The binder covered a mostly nonpolar surface of an acyl-CoA thioester hydrolase from Pseudomonadota, formed by the enzyme's N-terminal segment, a helix near its C-terminus and the loop after that helix. All structures and outcomes described here were predicted by computation, and none was measured.

Target sequence: MALIDVPAPLVAPDASVEEAWIDYNGHMNVAYYIVLFDRGTDHAFDHLDIGGAYRAREGCSFFTVESRTSYVRELTLGDSVTTSMQIIDHDDKRLHTFQEMHHATDGFLAATLETLFLHIDMDARKAVPWSGDVDERIRAAVSAHRALPRPERLGRAIGIPR

Starting binder: MKVEDVLDLLKENFPDDAKLIKEVLEEVLGVKKKEDYELGLNVDIRKDGDKYSALVAIAIIDKKGNPKVLLFEIEGTKEQIEKLEKFLESN

The predicted pose of the binder on its target:
């Protein structure tokens, strides 16, 4: 029997809202929520060895195919946030993830990002299955993360509640 | 299903693994009550070539108050793992 240490969820270091990100309403512009989520993705993918080092070594990368963002609460200058990622599901070439952004001090949920990624061979410019070693890492992460409570906003469609 | 139910299930065919999982949980949790620590549980069956295993994920609140997942891989024979799989499917 082996104990596998899998961080769950995958938590990024705190980040502070920067002055350049503030719009004329005194709130963080929605584009910079995506910047912070992208940094969270980079952190998580580096931990799973499917990020930049993987790209440089194997010539493959994960491209966003579809995403859905929920903006729950505004952020202002001086706020600090953290993001966390759960790996929700996968097949042989797709990865389904869910990120939450929380205010680092007050703990409130600020935003969520649900993403579908596709594994691409950068030289061939096509979607390809990942290797057995990558599959092992992803399966371990999904198995571990399935023990966590499912995110409340997972799988929501955009629409007017009726 | 609770962690205790999974440990009881494992005792019959995987007694050394069940004992080790229990020991690791006790070390990580310290003196917490079991019901206060459990966030969730997931068991996945893995069949990779001629290797058969179960991935047991236990999500907990550790003694520092932080969420953590312990992932255990239990190897067995085809018969042992398929018996476990059938039992899990019936529950």
């Amino acid at each position: 029997m082996a104990l596998i240490d899998v961080p769950a969820p995958l938590v990024a270091p705190d980040a502070s809202v920067e002055e350049a990100w503030i719009d004329y309403n005194g709130h963080m512009n929605v584009a910079y929520y995506i910047v912070l989520f992208d940094r969270g993705t980079d952190h998580a993918f580096d931990h799973l060895d499917i990020g930049g080092a993987y790209r440089a070594r194997e010539g493959c990368s994960f491209f966003t195919v579809e995403s859905r963002t929920s903006y729950v609460r505004e952020l202002t200058l001086g706020d600090s946030v953290t993001t966390s990622m759960q790996i929700i599901d996968h097949d042989d070439k797709r990865l389904h993830t869910f990120q939450e952004m929380h205010h680092a001090t007050d703990g409130f949920l600020a935003a969520t990002l649900e993403t579908l990624f596709l594994h691409i061979d950068m030289d061939a410019r096509k979607a390809v299955p990942w290797s057995g070693d990558v599959d092992e890492r992803i399966r371990a992460a999904v198995s571990a993360h399935r023990a966590l409570p499912r995110p409340e906003r997972l799988g929501r469609a955009i629409g007017i509640p009726r | 299903m609770k962690v205790e139910d999974v440990l009881d299930l494992l005792k019959e065919n995987f007694p050394d693994d069940a004992k080790l999982i229990k020991e690791v949980l006790e070390e990580v949790l310290g003196v917490k009550k079991k019901e206060d620590y459990e966030l969730g549980l997931n068991v996945d069956i893995r069949k990779d070539g001629d290797k058969y295993s179960a991935l047991v994920a236990i999500a907990i609140i550790d003694k520092k108050g932080n969420p953590k997942v312990l992932l255990f891989e239990i190897e067995g024979t085809k018969e042992q793992i398929e018996k476990l799989e059938k039992f899990l499917e019936s529950n």

The binder laid three strands across this surface. The third paired with the target's N-terminal strand through backbone hydrogen bonds, while a binder helix rested against target Met1. Each design was made from the best one so far, called the parent, and compared with it. Replacements always refer to the binder.

## Design 1: Ile74→Phe

Ile74, on the third strand, lay against target Met1. Phenylalanine here was predicted to be neutral, and the parent was kept. The ring touched the same methionine and found no additional partner.

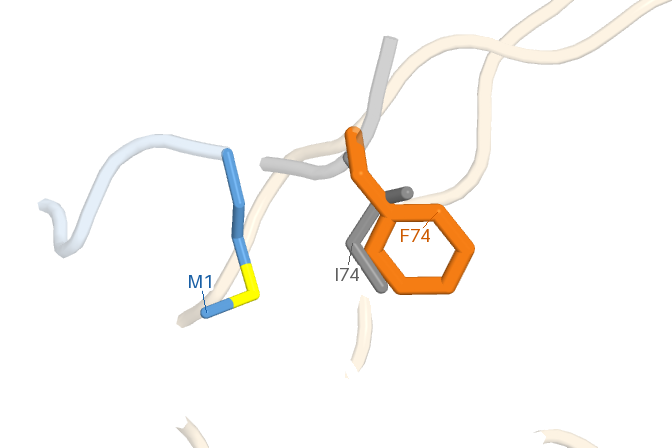
Ile74→Phe beside target Met1, with the old side chain gray, the new one orange and target residues blue. Throughout, dashed lines are the polar contacts of just the one model drawn; the text goes by what most predictions agree on, which may be fewer bonds.

## Design 2: Glu35→Lys/Leu55→Phe/Pro67→Arg

Glu35, in a loop, had no lasting contact with the target. Leu55, on the second strand, touched target Ser143, and Pro67, on the third, grazed target Ala8. The modelled interaction got much stronger, and this design became the parent.

Phe55 spanned target Ile4, Arg139, Ala140 and Ser143, bridging the N-terminal strand and the helix. Arg67 lay against target Pro9 and Leu148, while Lys35 stayed clear. Binder Ile61 also reached target Pro149. The wider packing probably explained the gain, though no replacement could be credited individually.

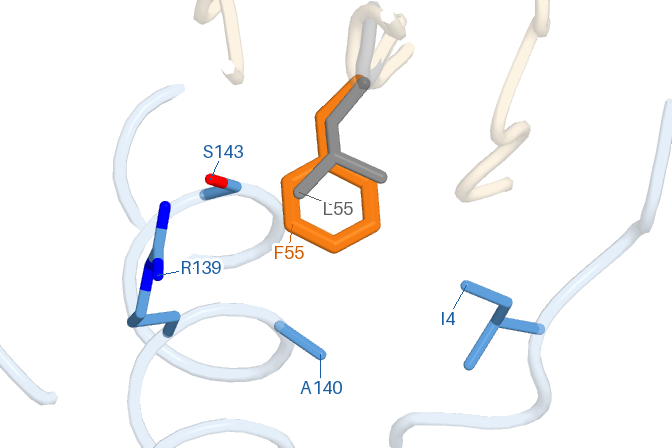
Leu55→Phe among target Ile4, Arg139, Ala140 and Ser143.

## Design 3: Leu20→Asp

Leu20, in the binder's second helix, packed against target Met1. The aspartate variant was predicted to bind better and took over as parent.

Asp20 still touched Met1. Binder Ile21 lost that contact, but binder Asp17 gained a hydrogen bond to the methionine's backbone. A more polar neighborhood may have suited the end of the target chain.

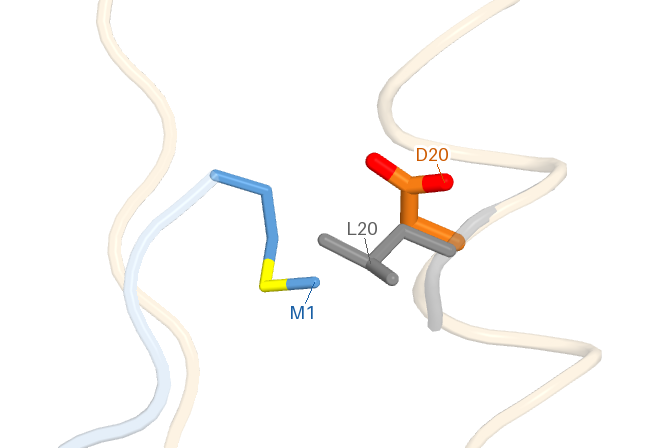
Leu20→Asp next to target Met1.

## Design 4: Val69→Met

Val69, on the third strand, sat among target Ala8, Ala144 and Leu148. With methionine, the design ranked far lower.

Met69 kept those partners, but binder Ala59 lost target Leu148 and binder Leu71 lost target Ser143. The longer side chain may have propped the surfaces apart.

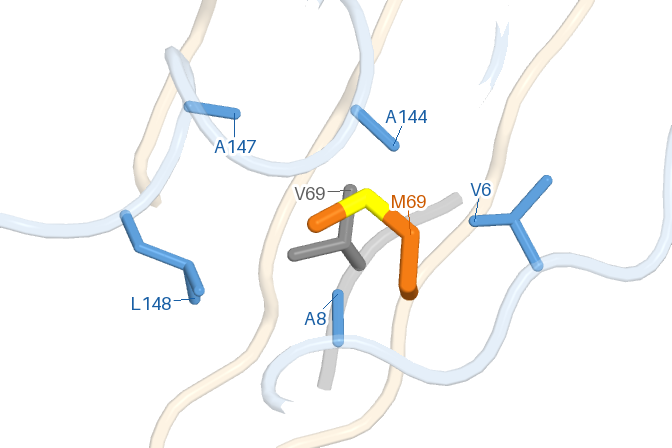
Val69→Met with target Val6, Ala8, Ala144, Ala147 and Leu148.

## Design 5: Ala59→Asn

Ala59, on the second strand, faced target Ala147 and Leu148. The replacement was predicted to be strongly deleterious.

The binder adopted a different pose, in which Asn59 hydrogen-bonded to target Ser143. The original snug, nonpolar site probably could not accommodate a larger, polar amide.

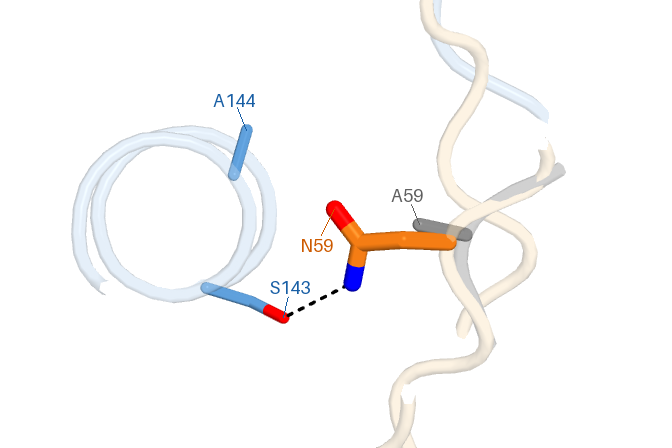
Ala59→Asn near target Ser143 and Ala144, with the old binder laid onto the new pose.

## Design 6: Phe72→His

Phe72, on the third strand, covered target Met1 and Leu3. Histidine made the modelled interaction weaker.

His72 retained both contacts and hydrogen-bonded to the Met1 backbone. However, binder Asp17 let go of Met1, and binder Phe55 lost target Ile4. Despite some new contacts elsewhere, the more hydrophobic ring seemed the better match for these two greasy side chains.

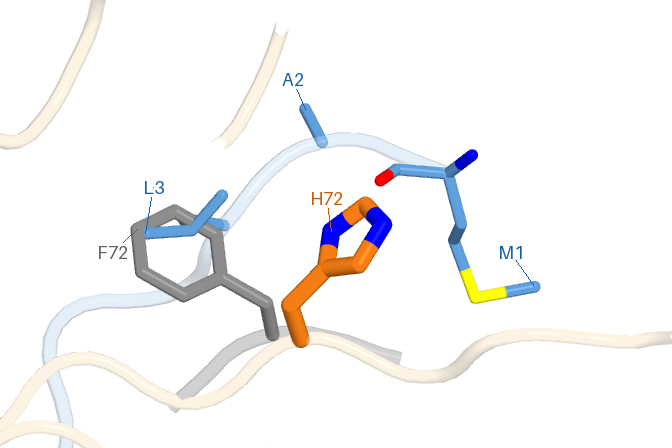
Phe72→His alongside target Met1, Ala2 and Leu3.

## Design 7: Ala57→Ser/Ala59→Glu/Leu70→Val

Ala57, on the second strand, met target Ala144. Ala59 met target Ala147 and Leu148, and Leu70 brushed target Leu3. This combination was far inferior by the score.

No reliable binding arrangement emerged. Burying a glutamate against nonpolar residues was a plausible cause, in line with Design 5, but the other replacements may have contributed.

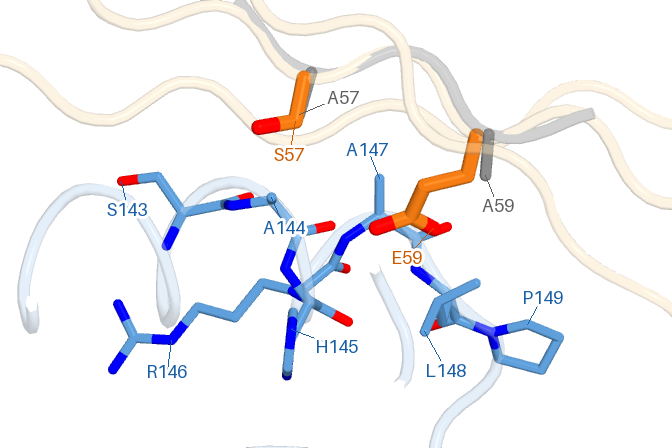
Ala59→Glu and Ala57→Ser against target Ser143 through Pro149, with the variant laid onto the parent's pose.

## Design 8: Asp17→Gly/Asp44→Tyr/Glu73→Asp

Asp17 bonded to the backbone of target Met1. Asp44, on the first strand, made a hydrogen bond to target Ser143 and a salt bridge to target Arg146, and Glu73 paired its backbone with target Ala2. The design was predicted to bind much worse.

Its placement on the target was uncertain. Tyrosine could not supply the salt bridge, glycine tends to loosen helices and aspartate suits strands poorly, so any of the three could have hurt.

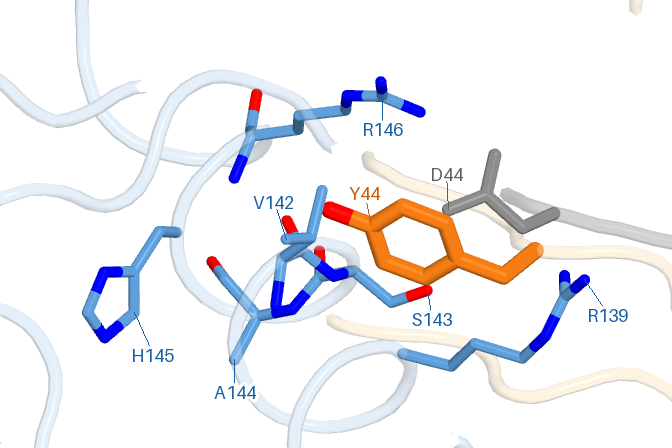
Asp44→Tyr near target Arg139 and Val142 through Arg146, with the variant laid onto the parent's pose.

## Design 9: Asp48→Asn/Ala57→Gln/Glu73→Tyr

Asp48 lay close to the like charge of target Glu136, Ala57 touched target Ala144, and Glu73 paired with target Ala2. Together the replacements ranked far below the parent.

The model could not settle on a pose. Any relief of charge repulsion was apparently outweighed, perhaps by glutamine crowding the target helix.

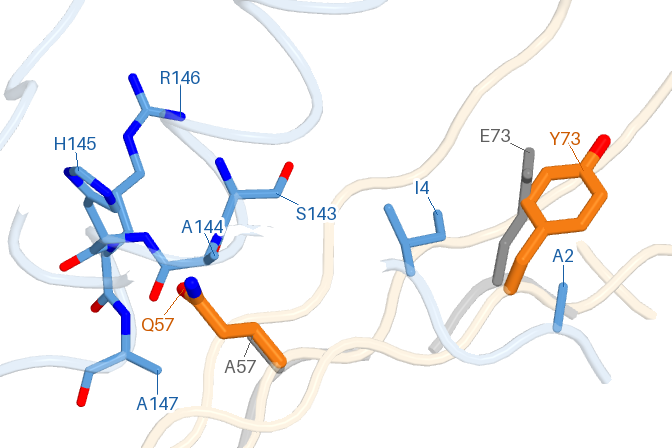
Glu73→Tyr and Ala57→Gln with target Ala2, Ile4 and Ser143 through Ala147, the variant laid onto the parent's pose.

## Design 10: Asp44→Asn/Arg67→Lys/Leu71→Val

Asp44 engaged target Ser143 and Arg146, and Arg67 rested on target Pro9 and Leu148. Leu71 paired its backbone with target Ile4 and packed among Ile4, Val6, Ala140, Ser143 and Ala144. The result was inferior by the score.

Asn44 bonded to the backbone of target Arg139 but had no salt bridge. Lys67 lost Pro9, and Val71 fell short of Ala140 and Ser143. With contacts lost at all three positions, the cost could not be apportioned.

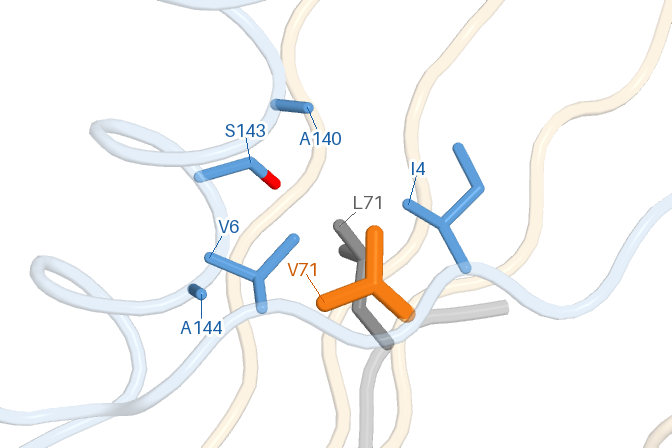
Leu71→Val among target Ile4, Val6, Ala140, Ser143 and Ala144.

## Design 11: Ala57→Asn

The methyl group of Ala57 lay against target Ala144. Asparagine alone was predicted to be highly deleterious.

No dependable pose was found. The binder's sheet probably ran too close to the target helix here to leave room for an amide.

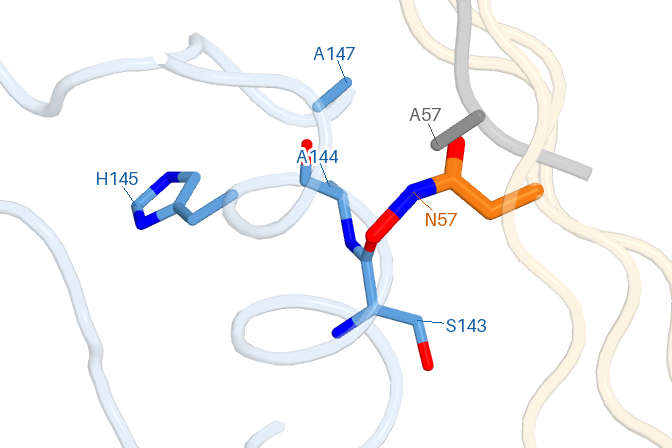
Ala57→Asn near target Ser143, Ala144, His145 and Ala147.

## Design 12: Asp44→Glu/Phe55→Thr/Ala57→Ser

Asp44 held target Ser143 and Arg146, Phe55 bridged target Ile4 and the helix, and Ala57 faced target Ala144. The modelled interaction got much weaker.

Glu44 preserved the salt bridge and Ser57 hydrogen-bonded to Ser143, but Thr55 only skimmed that serine. Binder Ala59 and Leu71 also lost contacts. The new hydrogen bonds apparently did not repay the lost packing.

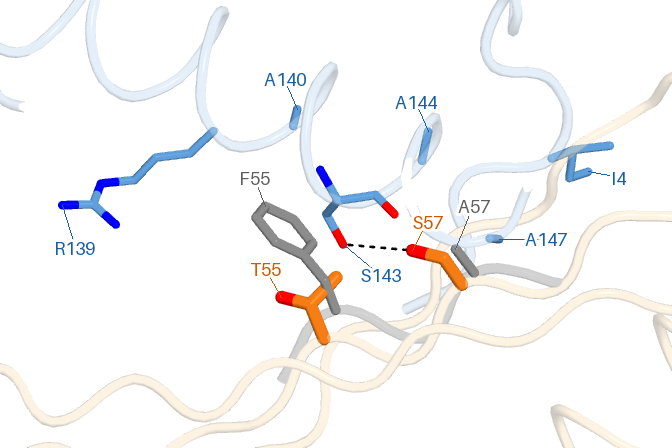
Phe55→Thr and Ala57→Ser with target Ile4, Arg139, Ala140, Ser143, Ala144 and Ala147.

## Design 13: Leu71→Val

Leu71 filled the space between target Ile4 and Val6 and the helix. With valine as the only replacement, predicted binding was much worse.

The backbone pairing survived, but the side chain reached only target Ile4 and Ala144, suggesting that leucine's length mattered. The contacts did not explain why Design 10, which shared this replacement, suffered less.

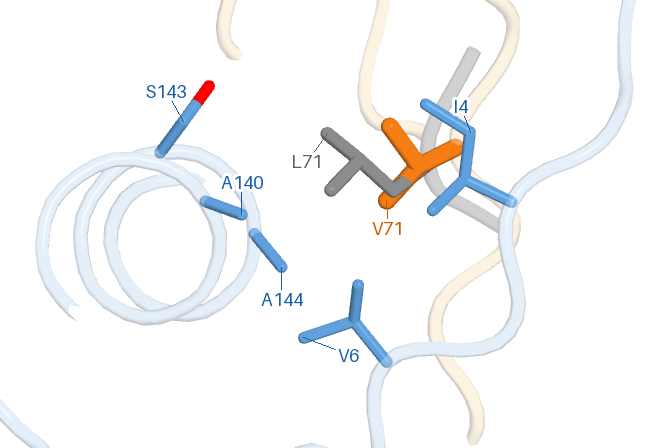
Leu71→Val on its own, with target Ile4, Val6, Ala140, Ser143 and Ala144.

## Design 14: Phe55→Ile

Phe55 packed against target Ile4, Arg139, Ala140 and Ser143. The isoleucine design ranked far lower.

Ile55 made only glancing contact with Ser143, and binder Ala59 lost target Leu148. Hydrophobicity alone seemed insufficient without the reach of the ring, which supported a role for Phe55 in the gain of Design 2.

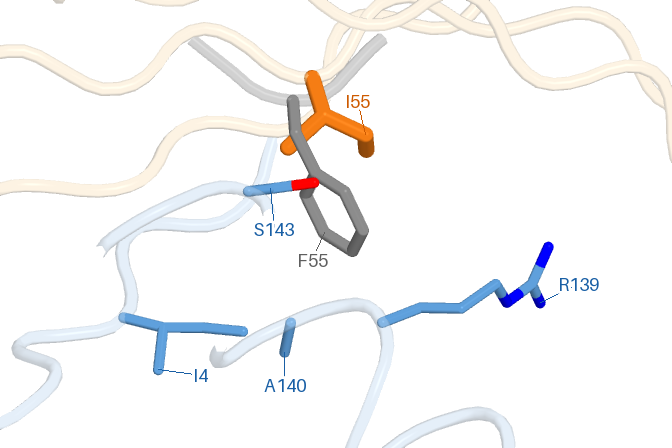
Phe55→Ile facing target Ile4, Arg139, Ala140 and Ser143.

## Design 15: Ala59→Leu/Ile61→Arg/Leu71→Phe

Ala59 touched target Ala147 and Leu148, Ile61 touched target Pro149, and Leu71 sat between the target's strand and helix. These replacements were predicted to be severely deleterious.

The binder had no well-defined position. All three side chains had grown and may have overfilled the interface, although their effects were not separated.

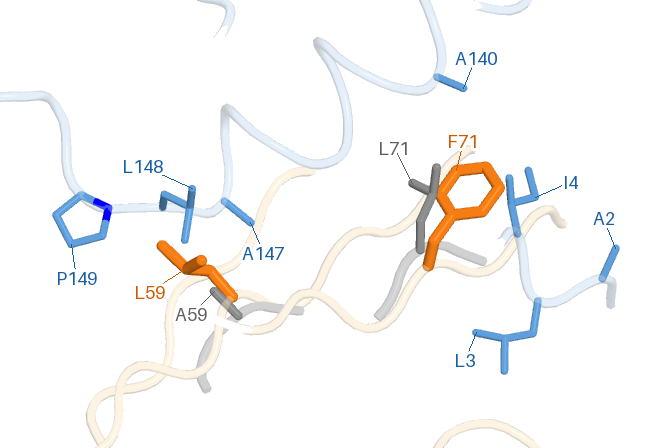
Leu71→Phe and Ala59→Leu with target Ala2 through Ile4, Ala140 and Ala147 through Pro149, the variant laid onto the parent's pose.

## Design 16: Leu41→Ile/Phe55→Tyr/Leu71→Val

Leu41, on the first strand, lightly touched target Arg146 and Ala147, while Phe55 and Leu71 each linked target Ile4 to the helix. By the score, the design was far inferior.

Ile41 behaved like leucine, Tyr55 kept only Ile4, and Val71 lost target Ala140 and Ser143. The hydroxyl may have displaced the ring, but Val71 alone had already caused a large drop.

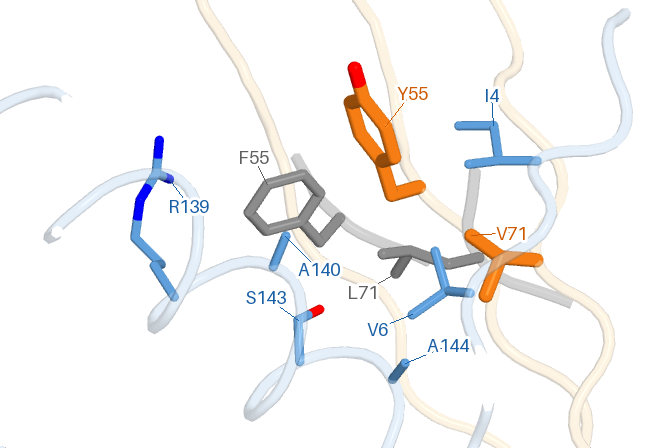
Leu71→Val and Phe55→Tyr with target Ile4, Val6, Arg139, Ala140, Ser143 and Ala144.

## The resulting binder

Design 3 was the best overall, carrying Leu20→Asp/Glu35→Lys/Leu55→Phe/Pro67→Arg. It ranked far above the starting binder, and its interface was predicted with confidence.

Final binder: MKVEDVLDLLKENFPDDAKDIKEVLEEVLGVKKKKDYELGLNVDIRKDGDKYSAFVAIAIIDKKGNRKVLLFEIEGTKEQIEKLEKFLESN

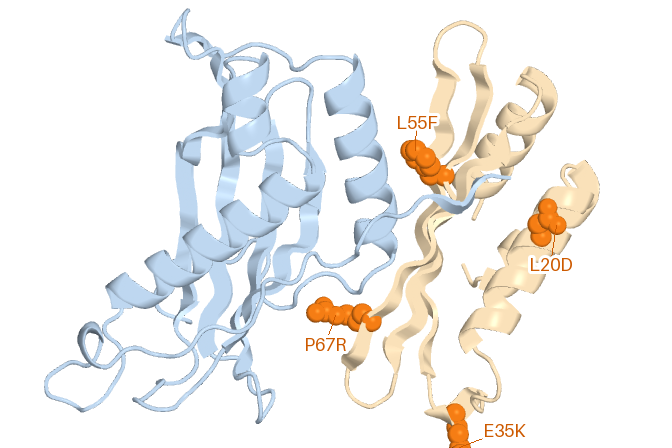
The final complex, with the target pale blue, the binder pale orange and side chains that differ from the start as orange spheres.

## What the target wants

The predictions favored a closely fitted nonpolar core. Binder Phe55 and Leu71 bridged target Ile4 and the helix around Ala140 and Ser143, and shorter side chains at either position fared poorly. Where the binder met target Ala144, Ala147 and Leu148, small residues were preferred: alanine at 57 and 59, and valine at 69.

At the target's N-terminus, the favored design paired the backbones of binder residues 71 and 73 with the target strand and laid Phe72 over Met1 and Leu3. Aspartate was preferred to leucine at binder position 20, while 74 accepted isoleucine or phenylalanine. At the rim, binder Asp44 and Arg46 formed salt bridges with target Arg146 and Glu136, respectively, and binder Arg67 covered target Pro9 and Leu148, though none was tested alone.

The predictions argued against bulkier or polar side chains at binder positions 57 and 59, a longer one at 69, and trading nonpolar packing for extra hydrogen bonds.